Antibody Fv edits against a Sycon ciliatum kinase-like protein

The target was the putative mitogen-activated protein kinase kinase kinase 7-like protein of Sycon ciliatum.

Target sequence, possibly a single domain: MTRGVGTLRWKSPESVRGEHYNEKADIYSYGVVLWEIFTRQTPYGHLKRETDVEKAIENGHQLPIPPAMPYDYRHLVEACLRPKAANRPCFSDILHDLEVQQVNA

Starting Fv, numbered sequentially along each chain: VH: EVQLVESGGGLVQPGGSLRLSCATSGYTFSRASIHWMRQAPGKGLEWVAGIYPLYEVESHNQRFMDRFTISVDKSTSTAYMQMNSLRAEDTAVYYCARTQRLDPEVDGVGMDVWGQGTLVTVSS VL: DIQMTQSPSSLSASVGDRVTITCRASQDVSKGLNWYQQKPGKAPKLLIYYASRLYSGVPSRFSGSGSGTDYTLTISSLQPEDFATYYCQQDFYKVYTFGQGTKVEIK

Co-folded model of the target and the binder:
Amino acid sequence: MTRGVGTLRWKSPESVRGEHYNEKADIYSYGVVLWEIFTRQTPYGHLKRETDVEKAIENGHQLPIPPAMPYDYRHLVEACLRPKAANRPCFSDILHDLEVQQVNA
Amino acid sequence: EVQLVESGGGLVQPGGSLRLSCATSGYTFSRASIHWMRQAPGKGLEWVAGIYPLYEVESHNQRFMDRFTISVDKSTSTAYMQMNSLRAEDTAVYYCARTQRLDPEVDGVGMDVWGQGTLVTVSS
Amino acid sequence: DIQMTQSPSSLSASVGDRVTITCRASQDVSKGLNWYQQKPGKAPKLLIYYASRLYSGVPSRFSGSGSGTDYTLTISSLQPEDFATYYCQQDFYKVYTFGQGTKVEIK
């Protein structure tokens, strides 16, 4: 795998800015993967230049959440994609939410 | 067994403020969204705002966003709505309701438990 | 914003009648459509969710149908306890919207 090729579009804003990064950056990337799985689209696919993608992420421009995204899935994706790392859920919150969804299923 | 109980309604003068509370019991508070609705005398239901407590993900009716804010206290399983700059047209019964997924096979949700409402009267 | 228009605004019916109420969304709501019953002085009660799914404890004389923009609530044989106001509500979009209501009155 080449260095960084194809990973930019999944990076958190703080990672793109070169700031100190923790598990919340991984939570953001998880949210982008969930978004991609549902939409089957490339994140920021309308932006062809990497510098435009970097700017969009750095400025906190969110991926559009389509209305058809299922209710439980939507809340999780929205929360994971928050621009500020401190506002994103931690892994334990996500596991709790997923366990509740299974019980109700 | 699941209960939602609104409180904090009352008589207020135009320009005043009230904070409504929605105390919940009988289920895991973080597991379902709480929504606020209102109903003016003799009128239909109007959705005001909602919040998913686990992540504090909010949605708002644009008509109220500048004056009404919502929040939760997960430790007391209570949702709140702060209403500011109240007007006579805000006179209504205010309800809170729980929304959750009701069916494992479809993305079916609904407001399945409602409180009995709290009356807000804004005197003109 | 998504507008929900109910028809009729009111109707008069007798016990035993078949009652049909329609709800039209200004945009496709993809079965994210619920029905509620409200009696005077009471909070609404959920009847139907996801266009056609019967909520637990709701009598089987209530049914829902539709897709896209057009939805219907049917009461197959009206009972005395069914005289109430009925609301549709969409939850497909993040900003929820109710119809204006349909009052079902005794003839």

All structures and binding effects described here were computed by a predictive model, and none was measured experimentally.

1. The first candidate put heavy-chain S33W/D107V into the starting design, the initial parent. Heavy-chain S33 had hydrogen-bonded to target Y71, while heavy-chain D107 lay against target P70 and Y71 and bonded to the Y71 backbone. The candidate was predicted to bind far worse. It could not be placed reliably on the target. Lost hydrogen bonds or crowding by tryptophan may have been responsible, but the edits were not separated.

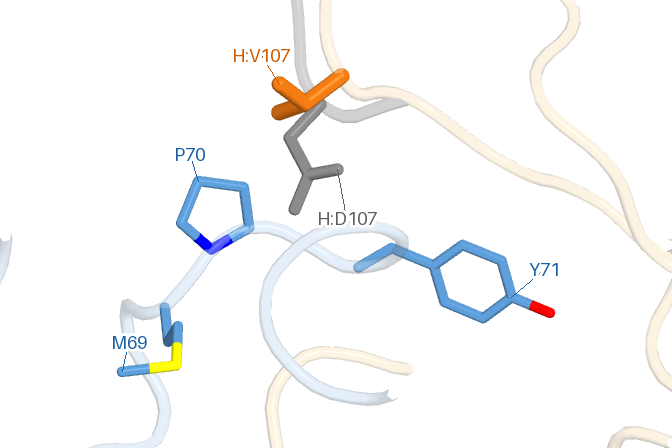
Heavy-chain D107V overlaid on the parent's pose near target M69, P70 and Y71, with the old side chain gray, the new one orange and target residues blue. Dashes in these pictures mark polar contacts in a single prediction; the description keeps to bonds found in a majority of the models.

2. Heavy-chain Y55R/R101H changed two loops. Heavy-chain Y55 had rested against target H75, L76, A79, P89 and D97, hydrogen-bonding to D97 and, through its backbone, to target R82. Heavy-chain R101 had no consistent contact. A much weaker binder was expected, and no dependable binding geometry emerged. A charged arginine probably suited the largely nonpolar site around the tyrosine poorly, though the second edit may have contributed.

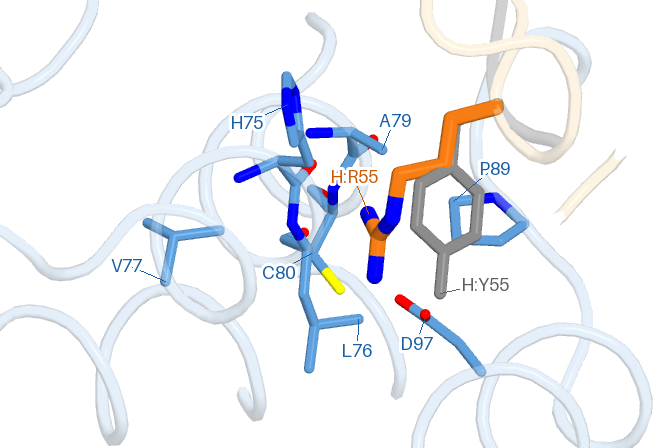
Heavy-chain Y55R overlaid on the parent's pose among target H75, L76, A79, P89 and D97.

3. Light-chain K94N replaced a CDR-L3 lysine that formed a salt bridge with target E78. This candidate was predicted to bind worse than the parent. The asparagine only grazed target R74 and E78, suggesting that a short, neutral side chain lacked the reach or charge to engage this helix.

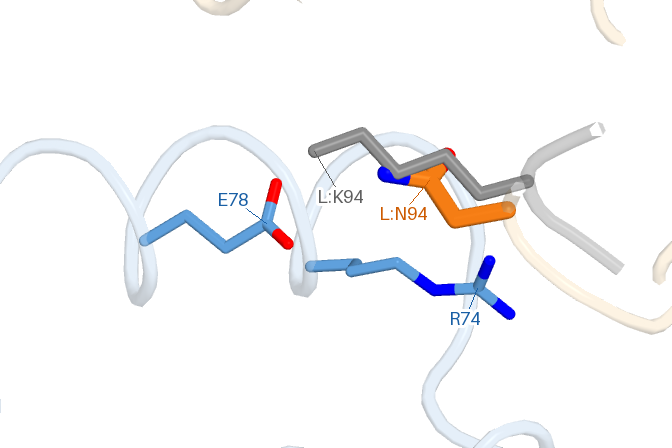
Light-chain K94N beside target R74 and E78.

4. Heavy-chain Y52S was paired with light-chain Y93V. The two tyrosines had leaned on target H75 and P67, respectively. The prediction was for far worse binding, with the Fv's position left uncertain. Aromatic rings offer broad surfaces to histidine and proline, so losing either or both could have loosened the fit.

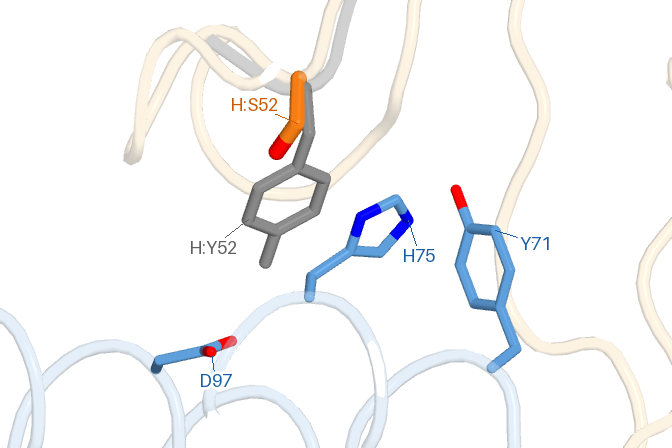
Heavy-chain Y52S overlaid on the parent's pose near target Y71, H75 and D97.

5. Heavy-chain Y55L altered the CDR-H2 tyrosine lying among target H75, L76, A79, P89 and D97. The candidate was predicted to bind about as well as the parent, which was retained. Leucine kept that packing and the backbone bond to target R82 but lost the hydrogen bond to D97. Elsewhere, heavy-chain R101 gained a salt bridge with target D72, and light-chain K94 traded its bridge to target E78 for contact with target Y71 and R74. Hydrophobic bulk seemed to matter more at this site than the hydroxyl.

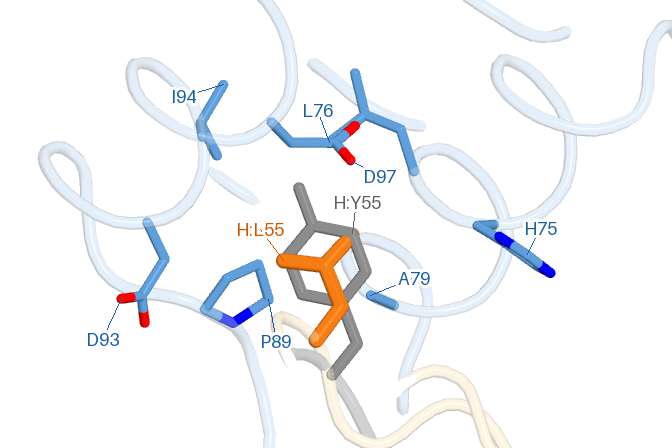
Heavy-chain Y55L among target H75, L76, A79, P89 and D97.

6. Heavy-chain T99V came with light-chain F92Y. The threonine had touched target Y71 and bonded to it through its own backbone, and the phenylalanine had covered target P67 and A68. Expected to be a stronger binder, this candidate became the parent. Valine kept the backbone bond without the packing, and tyrosine covered the same residues as phenylalanine. These contacts did not explain the gain, and neither edit could be credited alone.

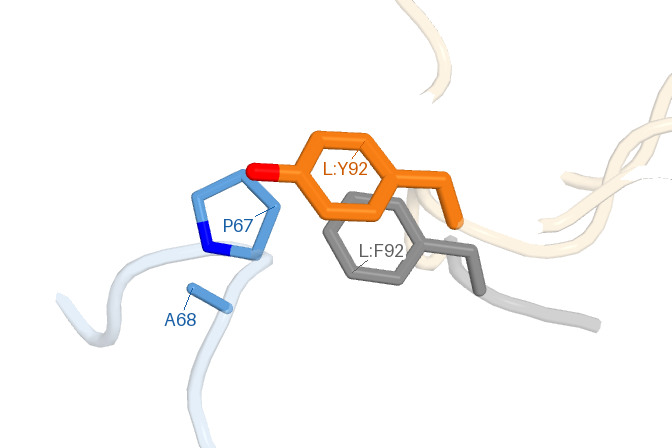
Light-chain F92Y beside target P67 and A68.

7. Heavy-chain V57S replaced a CDR-H2 valine nestled against target H75, E78 and A79. The result was expected to be a far weaker binder than the new parent. Serine hydrogen-bonded to target R82, but the packing disappeared, as did the backbone bond from heavy-chain E56 to R82. The new polar contact apparently could not replace a nonpolar group fitted against the helix.

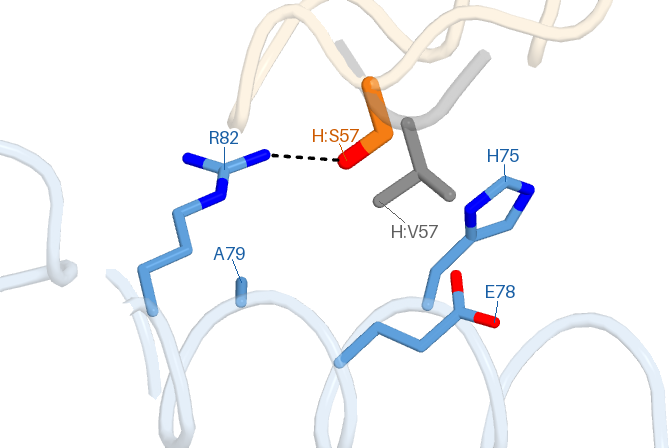
Heavy-chain V57S with target H75, E78, A79 and R82.

8. Heavy-chain L54I and light-chain Y92Q were made together. The leucine had contacted target D97, and the tyrosine target P67 and A68. Binding was predicted to be worse. Isoleucine reached both target H96 and D97, whereas glutamine only brushed P67 and A68. Loss of the ring over this target loop was the likelier cause, although it was not tested separately.

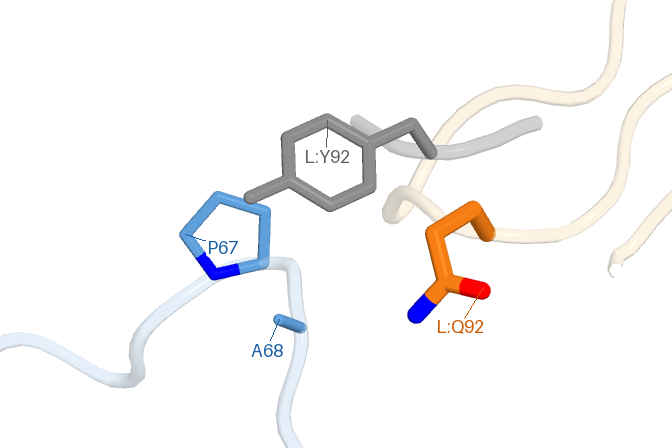
Light-chain Y92Q beside target P67 and A68.

9. Heavy-chain Y55R/V57R placed two arginines in CDR-H2. In this parent, the tyrosine met target H75, L76, A79 and P89 and made its backbone bond to target R82, while the valine met target H75, E78 and A79. The candidate was predicted to bind much worse, and its modelled placement was too uncertain to read. Long, positive side chains plausibly disrupted the packing and may have been repelled by target R82 and R88.

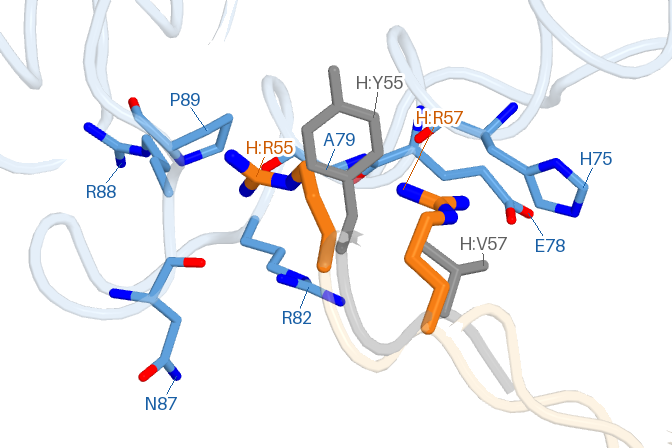
Heavy-chain Y55R/V57R overlaid on the parent's pose near target H75, E78, A79, R82, R88 and P89.

10. Heavy-chain F29S accompanied light-chain K94T. The phenylalanine had no regular target partner, and the lysine paired with target E78. A weaker binder was expected. Serine likewise made no lasting contact, and threonine lay against target R74 without the salt bridge. Heavy-chain R31 gained a salt bridge to target D97 and a bond to its backbone, and heavy-chain Y52 bonded to target D72. Losing the lysine may have hurt, as in candidate 3, but removing the phenylalanine could also have unsettled CDR-H1.

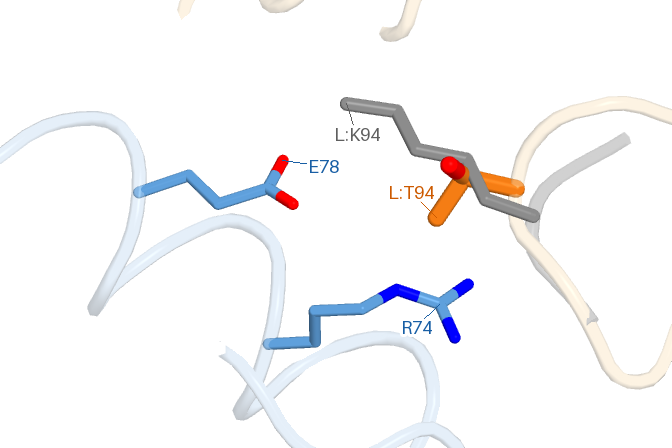
Light-chain K94T beside target R74 and E78.

11. Heavy-chain L54R and light-chain K94R changed the leucine resting on target D97 and the lysine bridged to target E78. This combination was predicted to bind worse. Heavy-chain R54 packed against and salt-bridged target D97 and bonded to the target D93 backbone, and heavy-chain R31 also paired with D97. Light-chain R94 kept the E78 bridge but pressed against the positively charged target R74. That repulsion, or the cost of burying more charge, may have outweighed the added bonds.

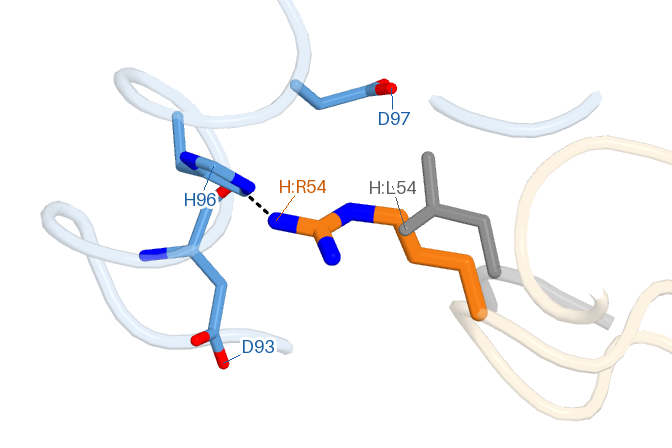
Heavy-chain L54R with target D93, H96 and D97.

12. Heavy-chain Y52F was combined with light-chain Y96L. The heavy-chain tyrosine had sat against target H75, while the light-chain one only skimmed target Y71. Predicted binding was essentially unchanged, and the edits were not carried forward. Phenylalanine preserved the H75 contact, leucine had no persistent partner, and heavy-chain R31 gained a salt bridge to target D97. In this parent, the ring at heavy-chain 52 appeared sufficient without its hydroxyl.

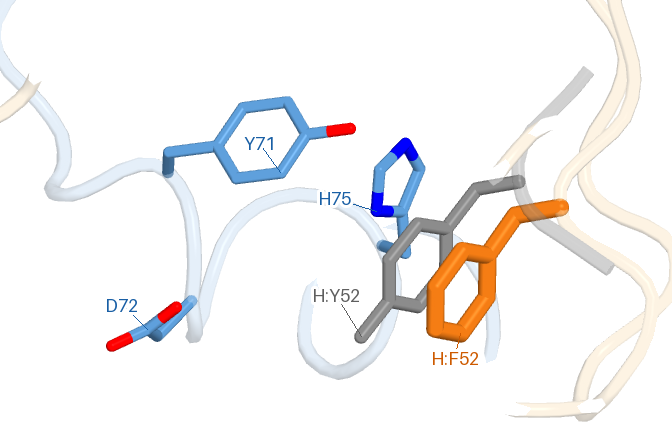
Heavy-chain Y52F near target Y71, D72 and H75.

13. Heavy-chain D107W replaced the CDR-H3 aspartate that touched target P70 and hydrogen-bonded to the target Y71 backbone. The candidate was expected to be a weaker binder. Tryptophan still met P70, but the hydrogen bond was gone, and heavy-chain V57 lost contact with target H75. The site probably favored a small hydrogen-bond acceptor, which would also fit the result with valine in candidate 1.

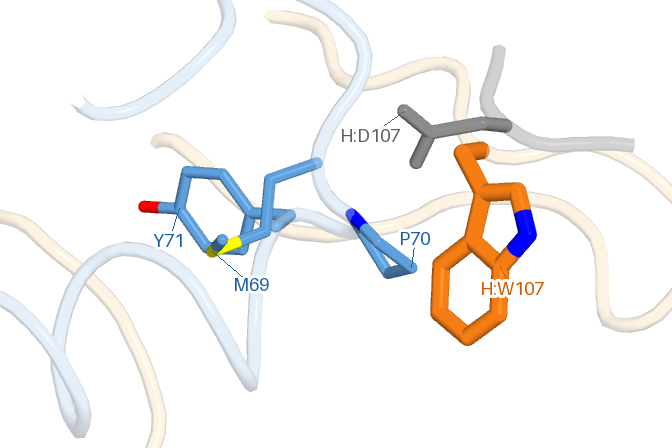
Heavy-chain D107W near target M69, P70 and Y71.

14. Heavy-chain T28L changed a CDR-H1 residue with no sustained target contact. It was predicted to bind neither better nor worse, so the parent stayed. Leucine made only glancing contact with target V100 and N104, presumably burying too little surface to matter.

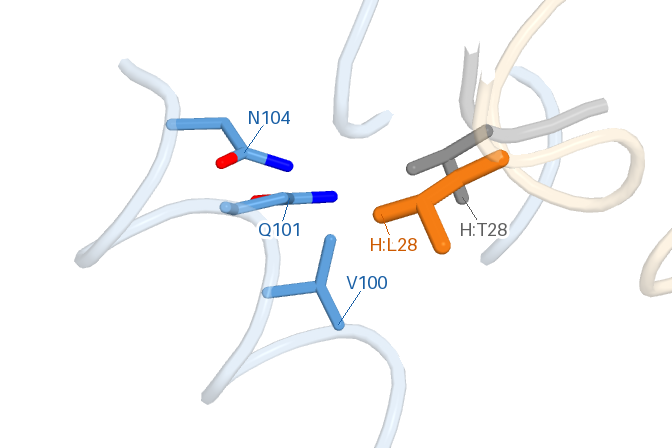
Heavy-chain T28L near target V100, Q101 and N104.

15. Heavy-chain R31S shortened a CDR-H1 arginine that had touched target V100 in the starting design but had no stable contact in the parent. This candidate was predicted to bind better and became the parent. Serine hydrogen-bonded to target D97 and sat against V100, and heavy-chain Y52 gained packing with D97. A small polar residue likely let the loops settle closer to this helix. By comparison, the arginine's salt bridges to D97 in candidates 10 to 12 had come with no net predicted gain.

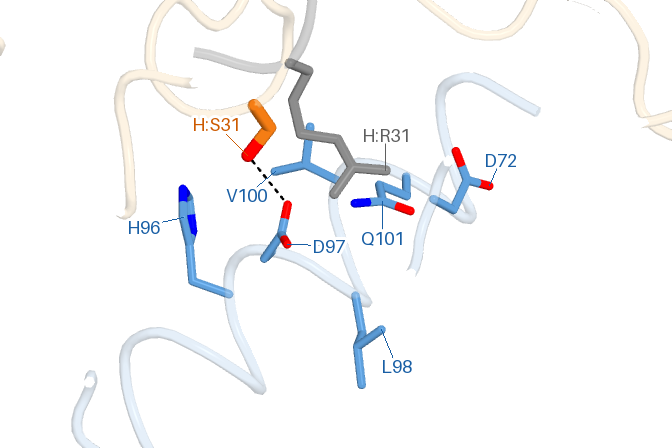
Heavy-chain R31S with target D72, H96, D97, V100 and Q101.

16. Heavy-chain Y55N replaced the tyrosine that, in the new parent, contacted target H75, L76, A79 and P89, packed and bonded with target D97, and made a backbone bond to target R82. A far weaker binder was expected. No trustworthy arrangement of the complex was found. Since the similarly sized leucine had been tolerated in an earlier parent, asparagine's polarity was the probable problem.

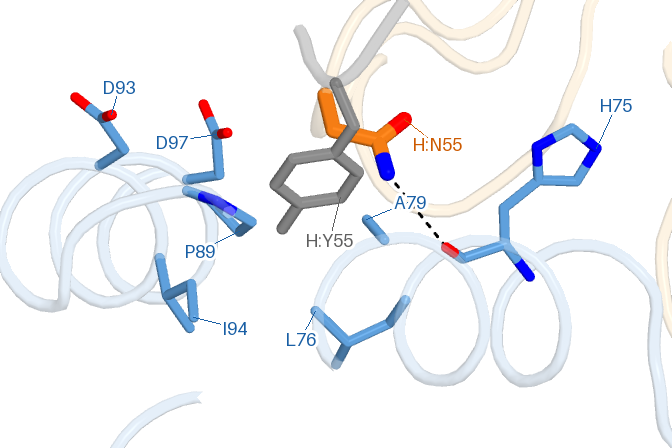
Heavy-chain Y55N overlaid on the parent's pose among target H75, L76, A79, P89 and D97.

17. Heavy-chain R101Y was joined with light-chain Y92W. In this parent, the arginine lay against target D72 and formed a salt bridge with it, and the light-chain tyrosine rested on target P67. The pair was predicted to bind far worse. Heavy-chain Y101 contacted target Y71 and D72 without the charge pairing, and light-chain W92 covered target P67 and A68. Heavy-chain S31 added a backbone bond to target Q101, and heavy-chain V57 reached target A79. The lost salt bridge was a plausible cause, though tryptophan's bulk could not be excluded.

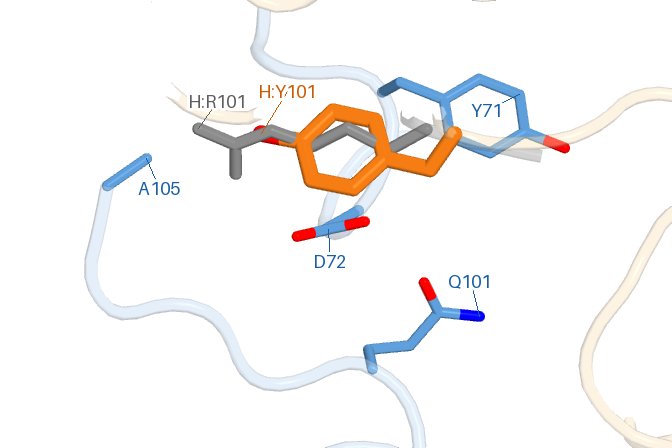
Heavy-chain R101Y with target Y71, D72, Q101 and A105.

The best design was candidate 15, carrying heavy-chain R31S/T99V and light-chain F92Y. It was predicted to bind far better than the starting design, and its interface was modelled with moderate confidence.

Final sequence: VH: EVQLVESGGGLVQPGGSLRLSCATSGYTFSSASIHWMRQAPGKGLEWVAGIYPLYEVESHNQRFMDRFTISVDKSTSTAYMQMNSLRAEDTAVYYCARVQRLDPEVDGVGMDVWGQGTLVTVSS VL: DIQMTQSPSSLSASVGDRVTITCRASQDVSKGLNWYQQKPGKAPKLLIYYASRLYSGVPSRFSGSGSGTDYTLTISSLQPEDFATYYCQQDYYKVYTFGQGTKVEIK

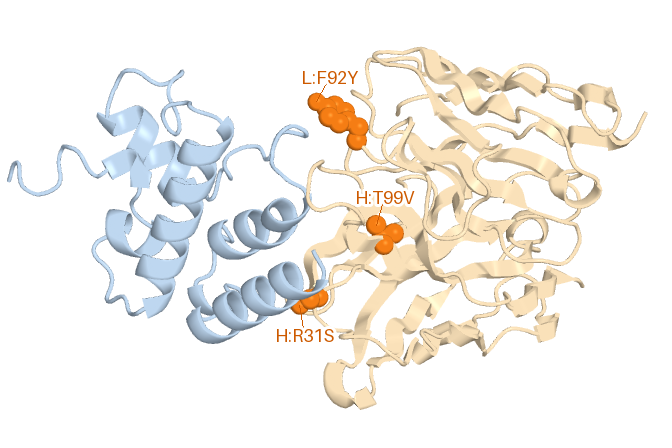
The whole final complex, with the target pale blue, the binder pale orange and side chains that differ from the start shown as orange spheres.

Against this target, the predictions favored nonpolar packing from CDR-H2 onto the surface around target H75, L76, A79 and P89. That meant tyrosine or leucine at heavy-chain 55, valine at heavy-chain 57 and, judging from paired edits, an aromatic ring at heavy-chain 52. Around this patch they favored small hydrogen-bonding residues, namely serine at heavy-chain 31 for target D97 and aspartate at heavy-chain 107 for the target Y71 backbone.

Support for heavy-chain S33 beside target Y71, heavy-chain R101 opposite target D72, and light-chain Y92 and Y93 over target P67 was less direct, because each was changed only alongside another edit. The same held for heavy-chain V99. Lysine fared best at light-chain 94, although its salt bridge to target E78 was absent from the final model.

The predictions disfavored polar or charged replacements at heavy-chain 55 and 57, hydrophobic replacements at heavy-chain 107 and, more tentatively, arginine next to target R74 or removal of the rings facing target H75 and P67. Extra polar contacts did not by themselves improve predicted binding.